Scientist: The target is the archaeal protein translation factor SUI1 homolog.

Target sequence: MKDDDICPTCSFPKELCICDSLSADEQQILIYNSRRKWGRVVTVISFVGNFEVNLKNILTKAKKKCASGGTVRNNEVELQGDHRFKMKKFLIDLGFPEENILIQA

Starting nanobody: EVQLVESGGGQVETGGSLRLSCQASGSTSSIKIMAWFRQRPGKEREFVATIIVESGASTYGSSVKGRFTISRDNAKSTVYLQMNSLKPEDTAVYYCYAQGDGGYSWGQGTQVTVSS

Predicted starting complex, target first:
């Protein structure tokens, strides 16, 4: 375990650091449900605005947190099921500003 | 790829109204989210309003909630921003934003100036 390989601010490995994404005032993060067949829902996390985010790394951690399947698609992270509130807390814990994270029905 | 062109900006007195339009072209069937951002003098670009194409649900920045309304014409891939009760602090360049399958795009911006 090498602490010098981990960014102290965002807790990602330094080569995958997301700190530039954490501080952009131009970004908005939307967490909403999208409806699928048979009444199933997915949770969509959409990063709205110009920023670079390592979505695969976020997806990996989100799938573990929610014990669910998911995918990265077009600047969005999708998780099976309704995990909107858990994902808001998850993103806050990663260092995204709470005021930039909005839950939609 | 999606191209966005804003229009409807201009000068208006405090308390007035303006309606901004944003016409999307190109791969418009891929659009999932449309939004408005603005950049006030000396400030970073900030969120104004968002509409989710699938549901029509909209979200607003706290400084514009109750005064601005985002809407979309499904047939034309056009999003609008109705701005009412304008204040001098609403003076900014307003940018259209679209996101969907294949990425995201920004418009070039349209200037809104609210005089006291």

Colleague: None of these binders has been made or tested; structures and outcomes alike are predictions.

Scientist: Would E54Q/Y97Q/G100D/D101T in the binder tighten or loosen its grip?

Colleague: Loosen it greatly, by prediction. Originally, binder E54 hydrogen-bonds to target S34, Y97 rests against target V48 and G49, G100 grazes target N74, and D101 forms a salt bridge with target R73. The variant cannot be placed reliably. Losing the aromatic ring may matter, but no substitution is isolated.

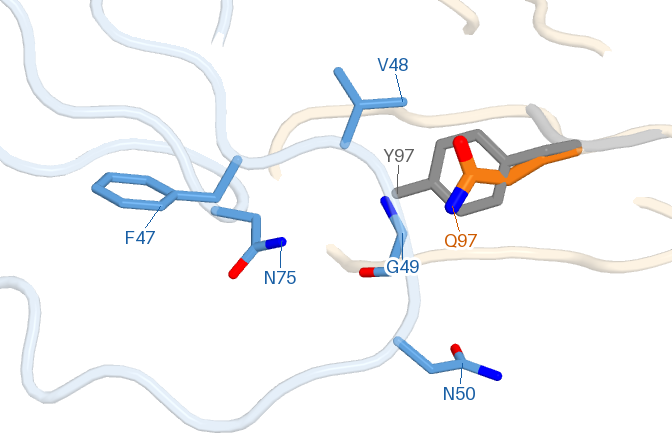
Y97Q overlaid on the starting pose near target V48 and G49, with the old side chain gray, the new orange and target residues blue. Here and below, any dashes link polar atoms that lie close in one sampled model; the text goes by what most predictions agree on, which may be fewer bonds.

Scientist: Is binding diminished in the A35S/I52K/E54G/D101K variant?

Colleague: Yes, predicted binding falls sharply, with no dependable bound arrangement. Binder A35 originally brushes target V48, while I52 nestles against target L30, Y32 and Q104. Lysine would bring a charge into that largely hydrophobic patch, and glycine would remove the side chain reaching target S34. Either could contribute.

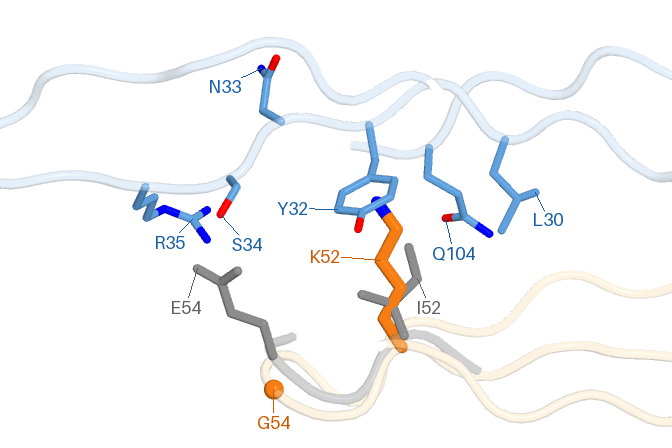
I52K/E54G overlaid on the starting pose near target L30, Y32 and S34.

Scientist: Does I52F/E54D/Q99E make a better or a worse binder?

Colleague: A far worse one is predicted, and its placement is uncertain. Binder Q99 originally hydrogen-bonds to target S46; glutamate there might be repelled by nearby target E76. A bulkier binder residue 52 or shorter residue 54 could also spoil the fit.

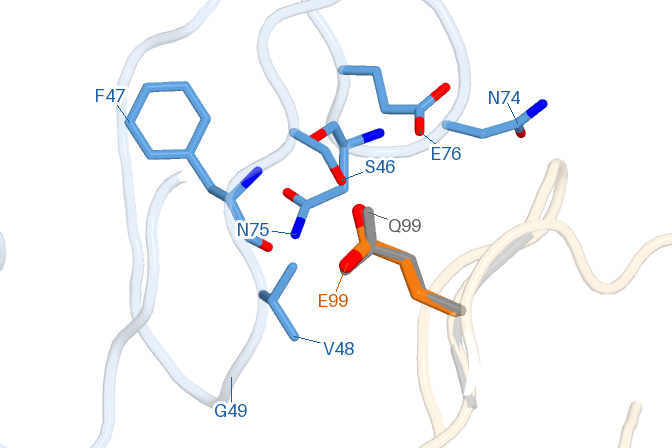
Q99E overlaid on the starting pose near target S46 and E76.

Scientist: Is binding enhanced by Y97A/Y104G?

Colleague: No, it is computed to be greatly diminished, without a trustworthy pose. Binder Y104 has no stable target contact to lose, so the likelier cause is removing the Y97 ring, whose broad face covers target V48 and G49.

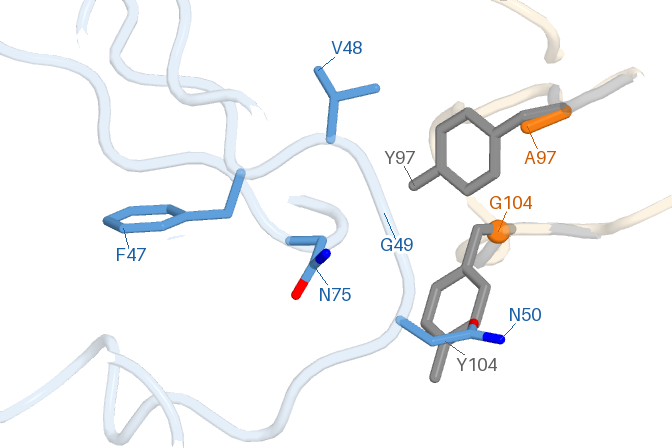
Y97A/Y104G overlaid on the starting pose near target V48, G49 and N75.

Scientist: Does S58A/T59P/Y97G/G102P help or hurt?

Colleague: It hurts predicted binding badly. In the starting binder, S58 skims target Q104, T59 leans on target L102, and G102 grazes target N74. No reliable new contacts emerge, but the Y97 ring is gone again, and prolines may distort the binding loops.

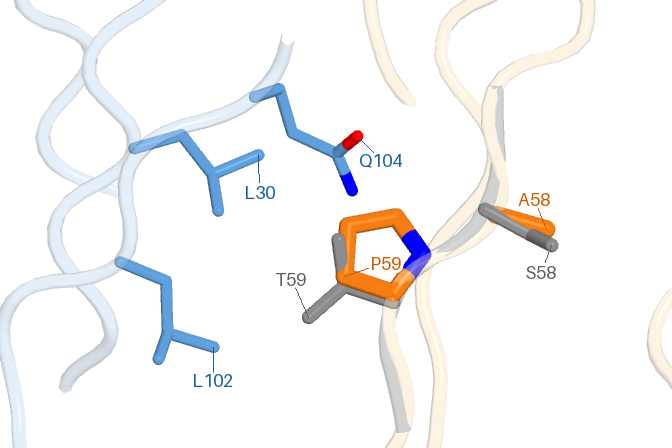
T59P/S58A overlaid on the starting pose near target L102 and Q104.

Scientist: Would A57G/T59N tighten or loosen the grip?

Colleague: Tighten it, the predictions say, so this replaces the start as the running best. Binder residue 57 goes from packing against target Q104 to just brushing it, while N59 keeps threonine's contact with target L102. These contacts do not explain the gain.

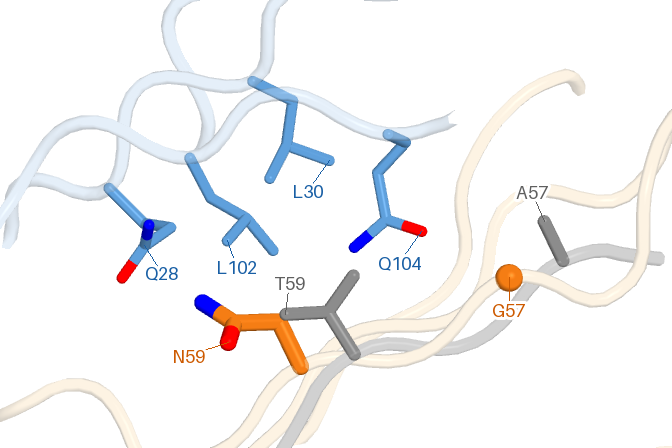
T59N/A57G beside target L102 and Q104.

Scientist: Is binding diminished by adding K32S/G100S/D101R/Y104V?

Colleague: No, modelled binding is enhanced, and all four carry forward. Binder K32 pairs with target E76 but also sits near positively charged target R36. Serine hydrogen-bonds to that glutamate, plausibly without the repulsion. Binder R101 gives up the salt bridge to target R73 but retains a backbone hydrogen bond to target N74, and binder S30 gains one. Binder S100 and V104 touch only lightly. The credit cannot be divided.

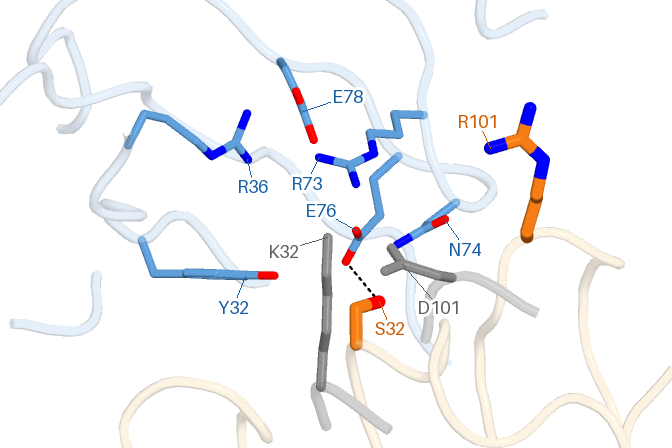
K32S/D101R beside target R36, R73, N74 and E76.

Scientist: Is the binder better or worse with Y97E/Q99D/S100K/R101N?

Colleague: Much worse in the predictions, with no convincing pose. In the running best, Y97 both packs and hydrogen-bonds at target G49, and Q99 bonds to target S46. Carboxylates probably suit this uncharged stretch poorly, although the substitutions beside target N74 may contribute.

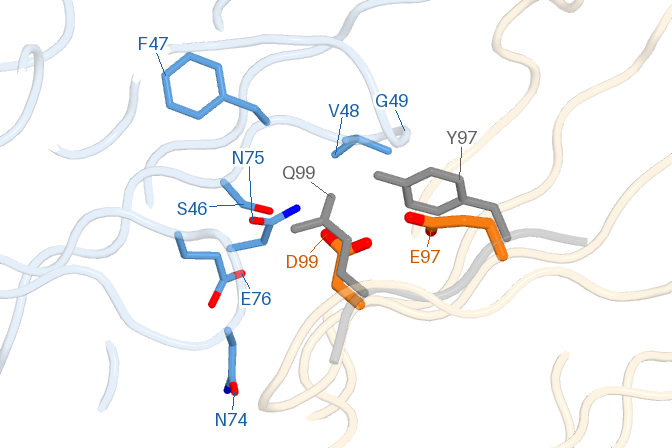
Q99D/Y97E with target S46, V48, G49 and E76.

Scientist: Does S55N/S58A/Q99N enhance binding?

Colleague: No, predicted binding is essentially unaltered, so the running best stays. Shortening binder residue 99 trades its hydrogen bond to target S46 for one to the target F47 backbone, which binder Y97 now also reaches. Binder S30 and R101 lose their bonds to target N74, perhaps offsetting that. Binder N55 and A58 make only glancing contacts.

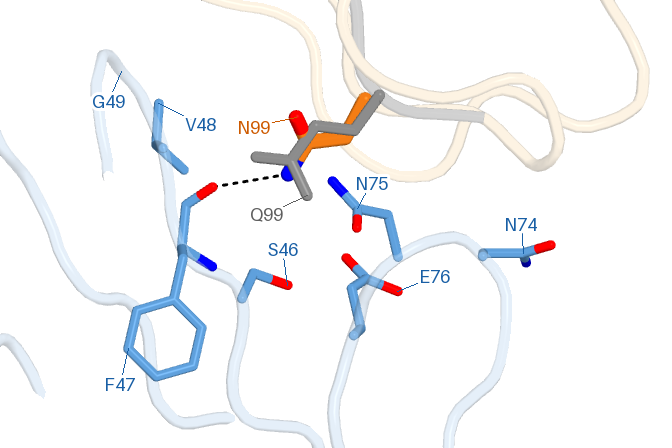
Q99N beside target S46, F47 and N74.

Scientist: Does I52M/E54D help or hurt?

Colleague: It is expected to hurt severely. Binder M52 still lies against target L30, Y32 and Q104, but D54 loses glutamate's hydrogen bonds to target S34 and the R35 backbone. Aspartate, one carbon shorter, probably cannot reach. Methionine may share the blame, and contacts shift elsewhere, with binder S32 releasing target E76.

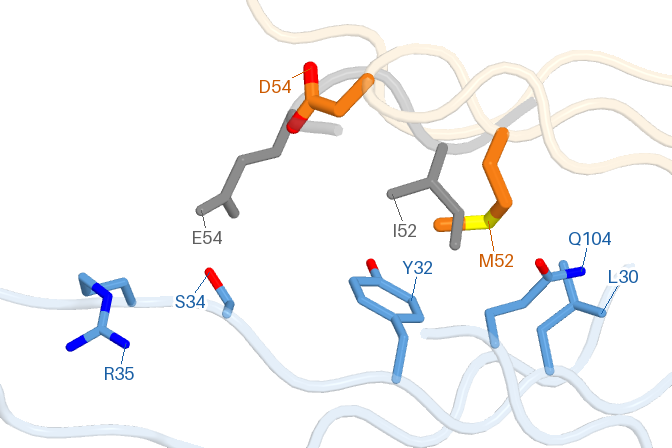
I52M/E54D beside target L30, Y32, S34 and R35.

Scientist: Would T28V/I33V/Q99N make the grip tighter or looser?

Colleague: Tighter, as modelled, making this the running best. Here binder N99 keeps the hydrogen bond to target S46 while adding the target F47 backbone. Binder residue 33 shifts from target Y32 and V48 to L30, and residue 28 still has no lasting contact. Since Q99N brings no net gain in its earlier combination, any benefit may depend on its neighbors.

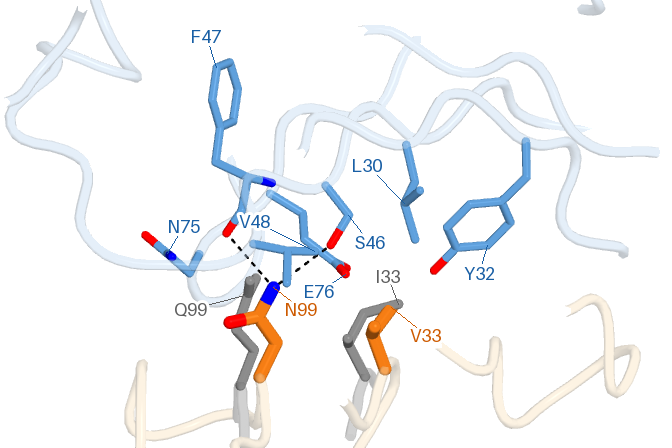
Q99N/I33V beside target L30, S46 and F47.

Scientist: Does A35P/S58M/N99Q diminish binding?

Colleague: Yes, predicted binding drops steeply. Binder Q99 holds target S46 but loses the F47 backbone. Binder P35 presses more closely on target V48, yet M58 leaves target Q104 and I52 leaves target L30. Proline may disturb the surrounding fit, so the reversion alone cannot be blamed.

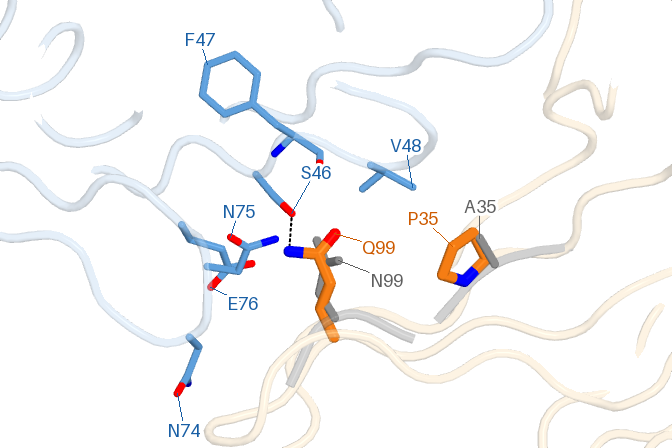
N99Q/A35P beside target S46, F47 and V48.

Scientist: Would S100G/G102N give a better or a worse binder?

Colleague: A worse one, by prediction. Binder G100 turns a light touch on target N74 into a backbone hydrogen bond, while residue 102 still only grazes it. However, binder N99 loses its bond to target F47, suggesting an unfavorable rearrangement of the CDR3 loop.

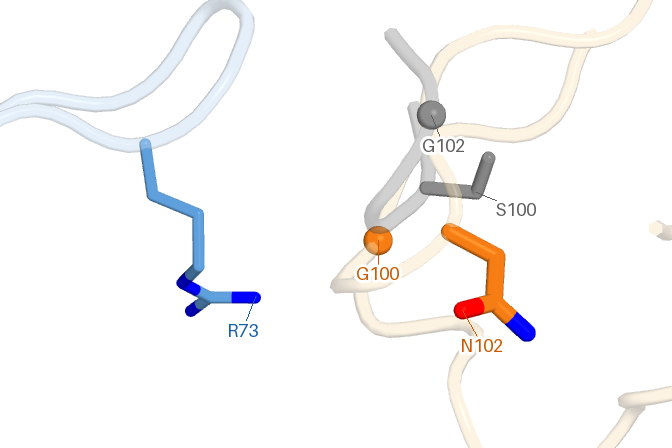
S100G/G102N beside target R73.

Scientist: Is binding enhanced in the R101G/G103S design?

Colleague: No, computed binding is greatly diminished. Binder G101 keeps the backbone bond to target N74, residue 103 still makes no stable contact, and N99 swaps target F47 for E76. Glycine might loosen the loop, but the contacts hardly explain so large a drop.

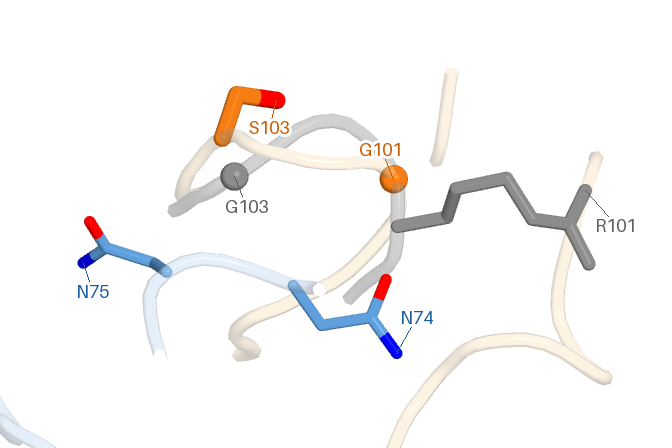
R101G/G103S beside target N74 and N75.

Scientist: Does N59D/G103P help or hurt?

Colleague: Neither, in the predictions, and it is not kept. Binder D59 stays against target L102 and adds a hydrogen bond to target Q28, while P103 now brushes target N74. Other hydrogen bonds appear, but binder E46 leaves target D25. New polar contacts may merely repay the cost of displacing water.

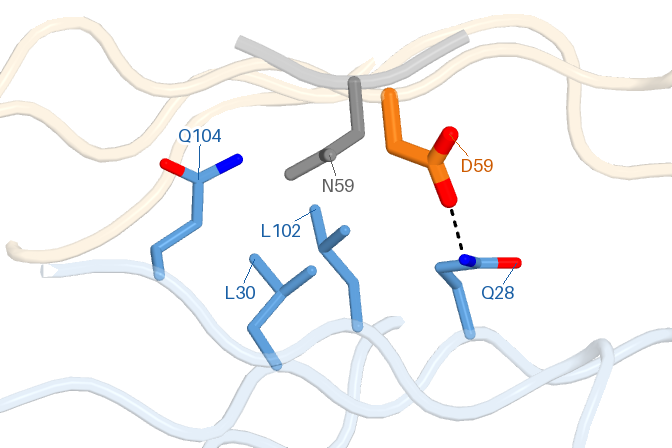
N59D beside target Q28 and L102.

Scientist: Would S32N/Y97F/R101W tighten or loosen the hold?

Colleague: Loosen it, as predicted. Binder F97 still covers target V48 and G49 but loses tyrosine's hydrogen bonds to the target F47 and G49 backbone. Binder N32 keeps its bond to target E76, and W101 adds packing against target R73. The missing hydroxyl is a plausible cause, though not isolated.

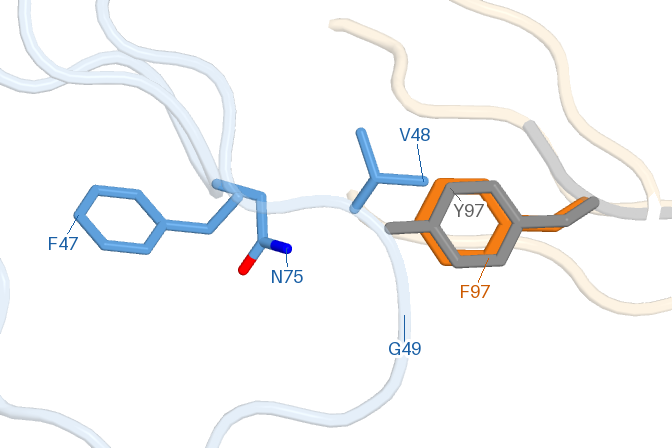
Y97F beside target F47, V48 and G49.

Scientist: Is binding diminished with S30Y/S58P/G103H?

Colleague: Yes, a large loss is predicted. Binder P58 gains a backbone hydrogen bond to target Q104, which serine only skims, and residues 30 and 103 remain without steady partners. Meanwhile, binder N99 loses its bonds to target S46 and F47, and R101 its bond to target N74, so the damage appears indirect.

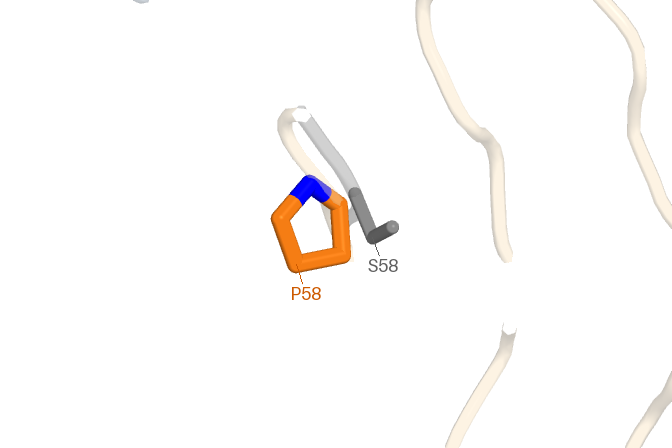
S58P in close-up, with no target residue near enough to be drawn.

Scientist: Which design is best overall?

Colleague: The one carrying T28V/K32S/I33V/A57G/T59N/Q99N/G100S/D101R/Y104V. It is predicted to bind far better than the start, with moderate confidence in its interface.

Final sequence: EVQLVESGGGQVETGGSLRLSCQASGSVSSISVMAWFRQRPGKEREFVATIIVESGGSNYGSSVKGRFTISRDNAKSTVYLQMNSLKPEDTAVYYCYANSRGGVSWGQGTQVTVSS

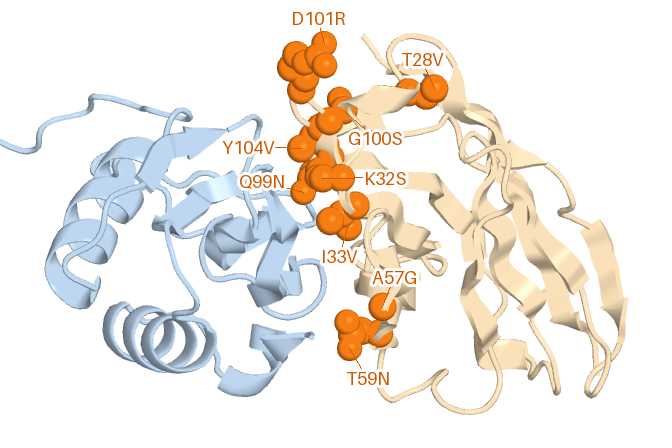
The final complex, with the target pale blue, the binder pale orange and side chains that differ from the start as orange spheres.

Scientist: What does this target want from a binder?

Colleague: The predictions favor hydrophobic cover over its strands, edged by hydrogen bonds of suitable reach. Binder Y97 supplies both, with a ring against target V48 and G49 and a hydroxyl for the nearby backbone. Binder V33 and I52 cover target L30, while framework residues F37 and F47 of the binder meet target V48 and Q28, respectively.

Among the binder's polar residues, they favor a long glutamate at 54 for target S34 and R35, a short amide at 99 for target S46 and F47, and a small neutral serine at 32 for target E76. Binder N59 rests on target L102, and the R101 backbone holds target N74.

Because the substitutions come in groups, these preferences are inferences. The predictions disfavor designs that replace binder Y97, I52 or E54, put an acid at 99, or gain a contact elsewhere while pulling N99 off the target backbone.